# Designing a minibinder against a MarR family regulator

The target is a MarR family DNA-binding transcriptional regulator from Verrucomicrobiota.

Target sequence: MSNTLQPETKDHAKLADFILFSQREFLLNLSKELNRDNISFAQFFLLSYLASSKELTMTDIARKMGHSTAAATGLVDRLEKLGYMERTHAIDDRRKVMVRVTSKGLDLVSRLRDELQHQIASAMDETEATDAASFMTSYRMMDTVSGK

Starting binder: PSPEEQYEKDKRVVRKASKEIVKKVLEEGLDDKGIAFVAGELAEKYGMTPYQPILTLLVVDVYLIVRAEKGEEPEINEAQFEFALEFVFNMTN

Structure prediction before any mutation:
Amino acid sequence: MSNTLQPETKDHAKLADFILFSQREFLLNLSKELNRDNISFAQFFLLSYLASSKELTMTDIARKMGHSTAAATGLVDRLEKLGYMERTHAIDDRRKVMVRVTSKGLDLVSRLRDELQHQIASAMDETEATDAASFMTSYRMMDTVSGK
Amino acid sequence: PSPEEQYEKDKRVVRKASKEIVKKVLEEGLDDKGIAFVAGELAEKYGMTPYQPILTLLVVDVYLIVRAEKGEEPEINEAQFEFALEFVFNMTN
Repeated sequence: MSNTLQPETKDHAKLADFILFSQREFLLNLSKELNRDNISFAQFFLLSYLASSKELTMTDIARKMGHSTAAATGLVDRLEKLGYMERTHAIDDRRKVMVRVTSKGLDLVSRLRDELQHQIASAMDETEATDAASFMTSYRMMDTVSGK
Repeated sequence: PSPEEQYEKDKRVVRKASKEIVKKVLEEGLDDKGIAFVAGELAEKYGMTPYQPILTLLVVDVYLIVRAEKGEEPEINEAQFEFALEFVFNMTN
């Protein structure tokens, strides 16, 4: 059967292709950006979580990350050394150590968050279907066409 | 539904679908075409909105990147999976 059906601009194959390759390419570039700054995804997740104006204790960080306190301390130590996080004291209890994101850390998170949200918005704008079933049918049709 | 209710609904659907895909990747060795095919089947099965398959594929990809960073295990690592899910939803909401 011919695979020469000429698609229109809202062709299902174009939409599925855009989503698959754009997401993969973006995530690979994000990973490369993070590695250039010597930051893992886990460390970037912690940064992005705290960037929402949260101060957390080391115990809270460990709980959120599903890590021992020692593992969470290692993540924070690395990010503090890079200048993305800092430790401070709670005013009402000097023994209580809080962790927050620095302005350098906020800038990094904000830039990468904007890039990811732009990628998502682009994928949404390319969607012509009113529901996911129609969209994913187009996605499968693209695979059939490419397979001859 | 309220924005909070929609967020939790999206998260439940995306968690379920992306975990199913990851398990098939680990068990069957799916390539990109296999991943896309299974995602399409699940989108129909769960009646996904246009937003949900986008997030599902993102969670799968983030999980696979995290898995590569921390050493690839033969079975799904639940903590790494939940990390990928939380990352996607934190960055998109």

Every structure and effect described here is a computational prediction, not a measurement.

## Trial 1: I65K

I65, on the binder's third helix, rests against target residues L27 and F41. Changing it to lysine is expected to reduce affinity. The variant cannot be placed reliably on the target, so its contacts are unknown, but a charge probably sits poorly between these hydrophobic side chains. The starting design remains the template for the next mutation.

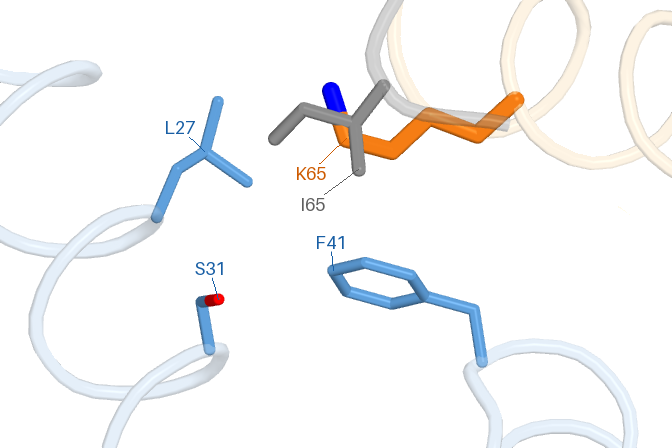
I65K beside target L27, S31 and F41, with the old side chain in gray, the new one in orange and target residues in blue. Each close-up shows one of several predicted models, with close polar atoms joined by dashes; only those that persist from model to model count as bonds in the text.

## Trial 2: A43V

Binder A43, on helix 2, has no consistent contact with the target. A valine here is expected to enhance affinity. It reaches target H12, suggesting that its extra methyl groups bridge a gap alanine leaves open. A43V joins the template.

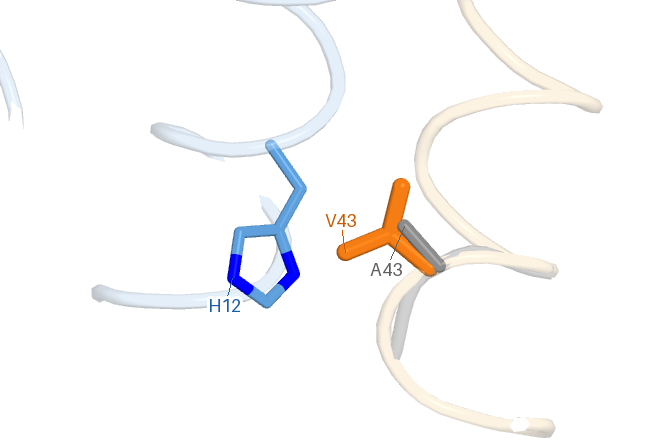
A43V near target H12, with the old binder superimposed on the new pose.

## Trial 3: K70L

On binder helix 3, K70 lies against target H67 and hydrogen-bonds to the backbone of target G66. Swapping it for leucine is expected to enhance affinity.

Leucine gives up that bond, keeps H67 and adds target A42. Binder E69 also meets A42, while binder N77 and Q80 hydrogen-bond to the target backbone at G66 and M65, respectively. A compact hydrophobic side chain may let this whole region settle more snugly. K70L is carried forward.

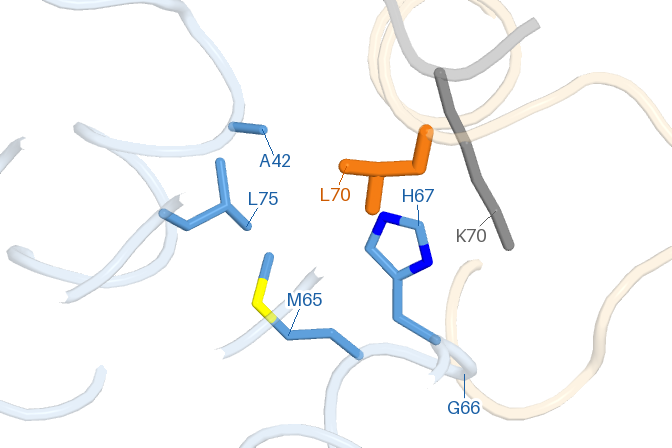
K70L among target A42, M65, G66, H67 and L75.

## Trial 4: A79Y

A79, on binder helix 4, only grazes the target stretch from R63 to G66. With tyrosine in its place, predicted affinity is about the same. The ring meets target R63 and G66, but binder Q80 loses its hydrogen bond to target M65, so gains and losses may cancel. The template keeps alanine.

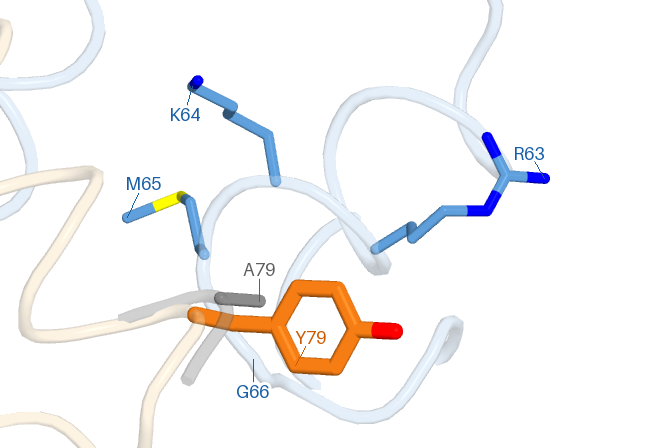
A79Y alongside target R63, K64, M65 and G66.

## Trial 5: D32A

Binder D32, on helix 2, forms a salt bridge with target R24. Trimming it to alanine is expected to make little difference to affinity. The bridge disappears and packing shifts elsewhere, with binder V43 reaching target A132 and binder Y51 reaching target I120. Those adjustments may compensate in this template. D32 stays.

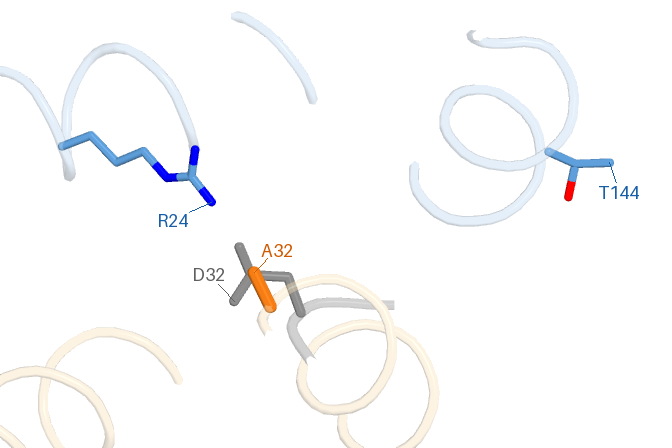
D32A with target R24 and T144.

## Trial 6: V62D

V62, on binder helix 3, touches target F45. Aspartate here leaves predicted affinity essentially unchanged. It still touches F45, although binder E69 loses contact with target A42 and binder Q80 loses a hydrogen bond to target G66. The contacts do not explain why a charge is tolerated beside this ring. Valine is retained.

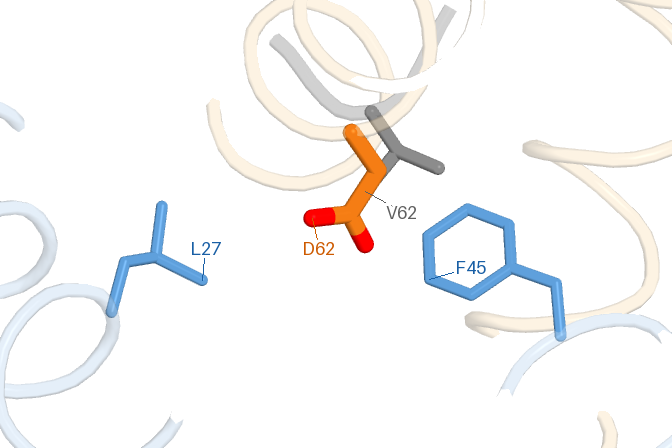
V62D near target L27 and F45.

## Trial 7: D61Q

In the current template, binder D61 on helix 3 hydrogen-bonds to target Q23 and leans on target L27. The mutation to glutamine is expected to enhance affinity.

Q61 preserves both contacts and extends to target L20, while binder I54 gains a backbone hydrogen bond with Q23. A longer, neutral side chain plausibly suits a polar partner flanked by leucines. D61Q enters the template.

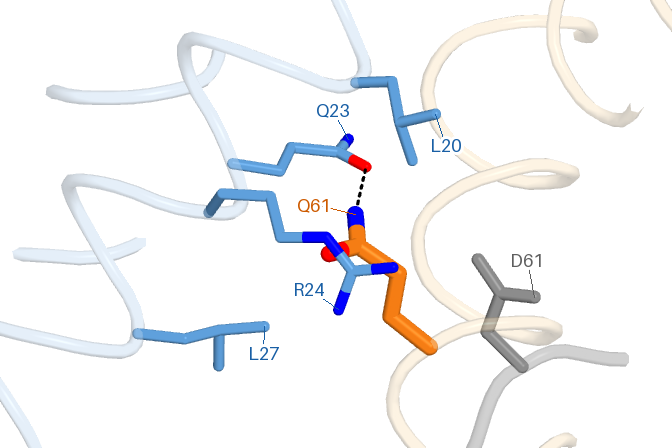
D61Q facing target L20, Q23, R24 and L27.

## Trial 8: Q61F

Phenylalanine now replaces that binder glutamine, which touches target L20 and L27 and hydrogen-bonds to Q23. This is expected to reduce affinity sharply. The ring contacts all three, plus target R24, but cannot make the hydrogen bond. It may crowd the site or cover Q23's amide without offering it a partner. Q61 stays.

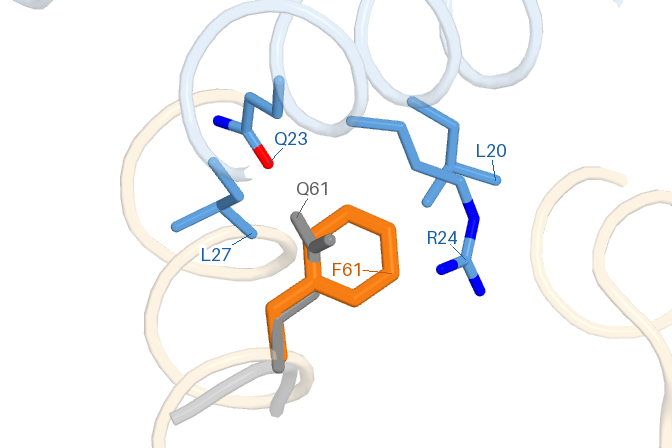
Q61F with target L20, Q23, R24 and L27.

## Trial 9: D32N

Binder D32 now touches target L20 as well as pairing with target R24. Asparagine, similar in shape but uncharged, is expected to reduce affinity. It keeps L20 and loses the salt bridge.

Alanine also removed that bridge, with no clear cost, but it was tried while the binder still had D61. Perhaps the charge at 32 matters more once that other acid near R24 is gone, though these trials do not isolate the cause. The template keeps D32.

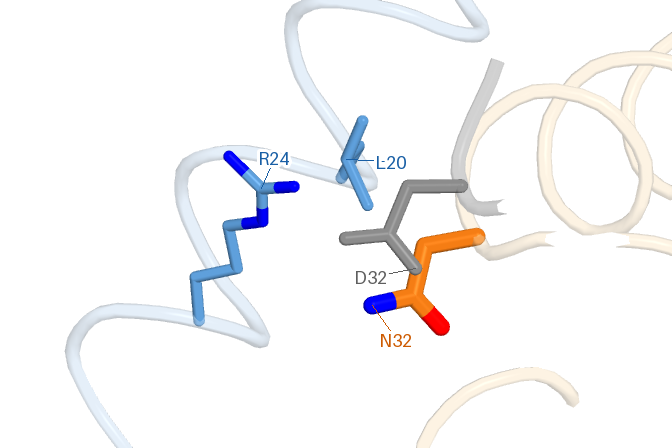
D32N next to target L20 and R24.

## Trial 10: L58F

L58, on binder helix 3, meets target Q23 through both packing and a backbone hydrogen bond. Enlarging it to phenylalanine has little expected effect on affinity. The ring keeps these interactions and adds target F26, L27, L116 and I120. Why so much hydrophobic contact brings no benefit is unclear, and the mutation is set aside.

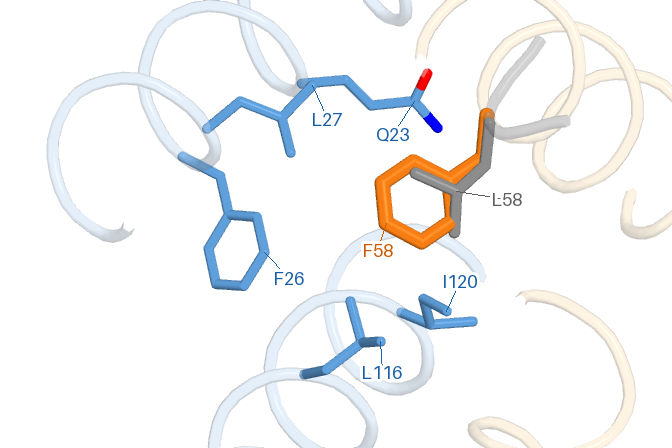
L58F among target Q23, F26, L27, I120 and L116.

## Trial 11: Y63F

Binder Y63 sits on helix 3 without a lasting target contact. Predicted affinity holds steady when its hydroxyl is removed. Phenylalanine does not engage the target either, which probably explains the result, although binder I65 loses target L27 and binder E69 loses its hydrogen bond to target F41. Tyrosine remains.

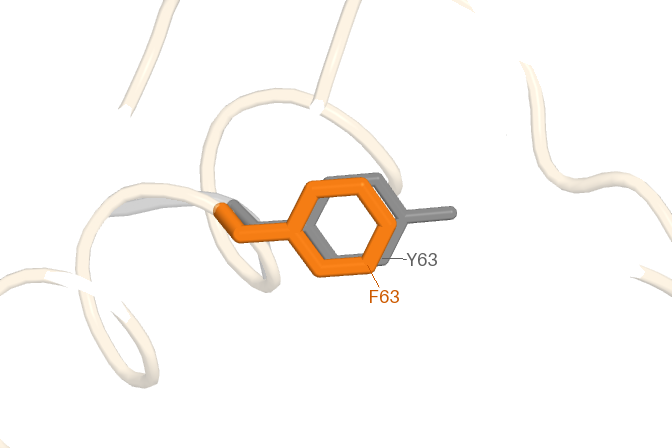
Y63F, with no target residue close enough to draw.

## Trial 12: I54L

I54, on binder helix 3, nestles among target I19, I120, A123 and M124 and makes a backbone hydrogen bond with target Q23. Its isomer leucine is expected to reduce affinity.

Of those partners, only M124 remains. The binder shifts, picking up contacts elsewhere while its I35 and A36 come away from target A16, D17 and L20. Isoleucine's branch close to the backbone seems to help seat the binder, and I54 is kept.

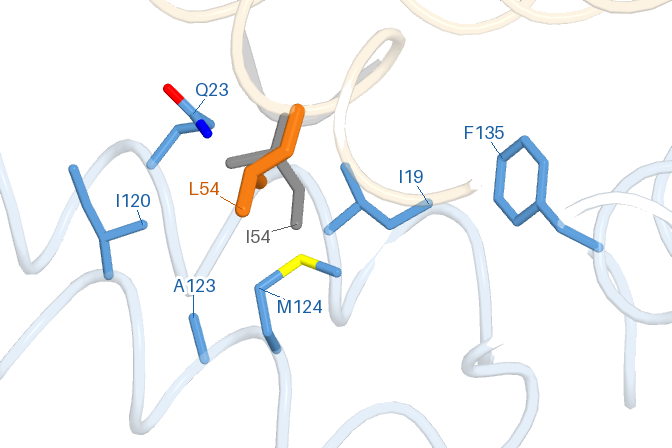
I54L with target I19, Q23, I120, A123, M124 and F135.

## Trial 13: Y51I

Binder Y51, near the start of helix 3, touches target I120. An isoleucine is expected to leave affinity much as it is. It contacts target M124 instead, and binder P50 meets target E128. This looks like an even trade of hydrophobic partners, and the template is unchanged.

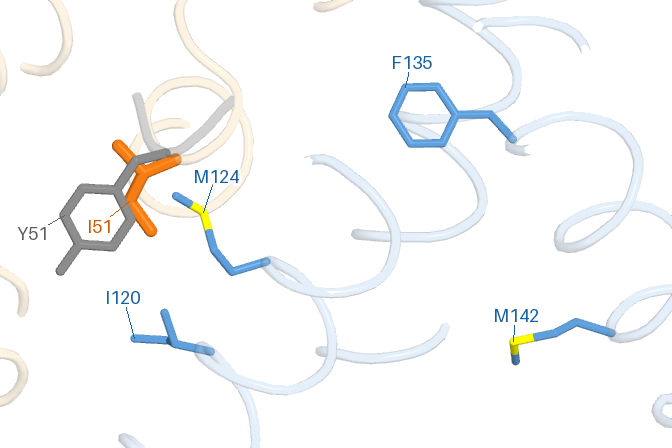
Y51I near target I120, M124, F135 and M142.

## Trial 14: P53L

Also early in binder helix 3, P53 only brushes target I19. Replacing it with leucine is expected to enhance affinity.

L53 fits against target L15, A16 and I19. Binder K33 gains target D17, and target L20 trades contact with binder D32 for binder L57. Leucine likely covers hydrophobic surface beyond proline's reach, and may also ease a backbone constraint. P53L is adopted.

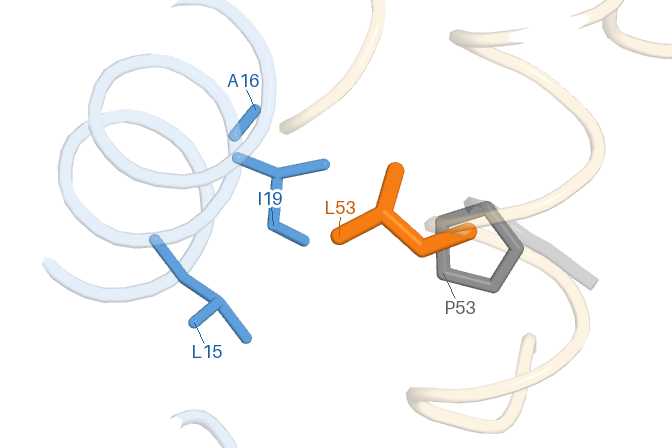
P53L beside target L15, A16 and I19.

## Trial 15: N90Y

N90, on binder helix 4, makes only glancing contact with target S52 and R113. No appreciable change in affinity is expected from tyrosine. It lies against target S48, A51 and S52 and forms a backbone hydrogen bond with R113. These small, partly polar neighbors may offer a large ring little reward. N90 stays.

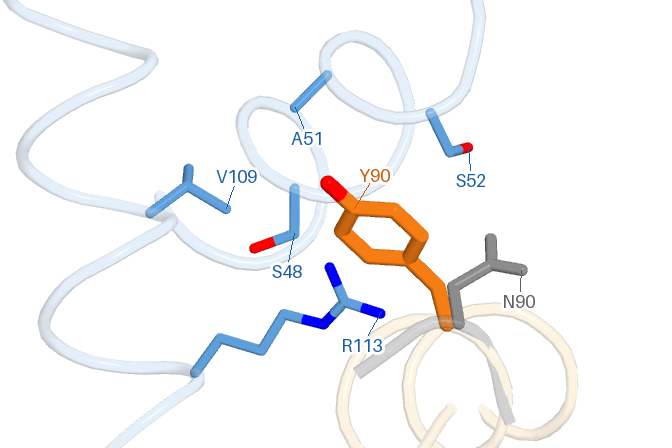
N90Y with target S48, A51, S52, V109 and R113.

## The final design

The best design combines A43V, P53L, D61Q and K70L, which together are expected to enhance affinity greatly over the start.

Final binder: PSPEEQYEKDKRVVRKASKEIVKKVLEEGLDDKGIAFVAGELVEKYGMTPYQLILTLLVVQVYLIVRAELGEEPEINEAQFEFALEFVFNMTN

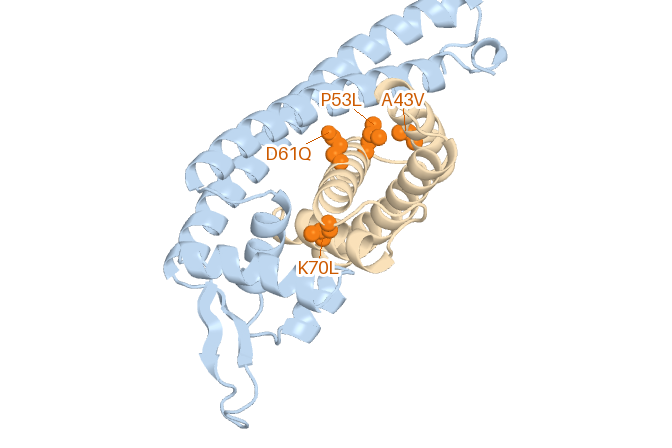
The final complex, with the target in pale blue, the binder in pale orange and the mutated side chains as orange spheres.

## What this target wants from a binder

The predictions favor well-fitted aliphatic side chains: binder V43 against target H12, binder L53 against target L15, A16 and I19, and binder L70 by target A42 and H67. At binder position 54, facing target I19, A123 and M124, isoleucine is preferred to leucine.

The target's aromatic patch of F41, F44 and F45 is covered largely by binder I65, V66, F83, F87 and M91. Only I65 was varied, so the case for the others rests on modelled contacts.

Among polar residues, the predictions favor glutamine at binder position 61, hydrogen-bonded to target Q23. With that in place, they prefer aspartate to asparagine at 32, opposite target R24. Binder E69, N77 and Q80 add hydrogen bonds to the target backbone.

The changes to avoid are lysine at binder position 65, leucine at 54, asparagine at 32 and especially phenylalanine at 61. Bulk alone is not favored either: aromatic rings at 58, 79 and 90 touch more of the target without enhancing predicted affinity.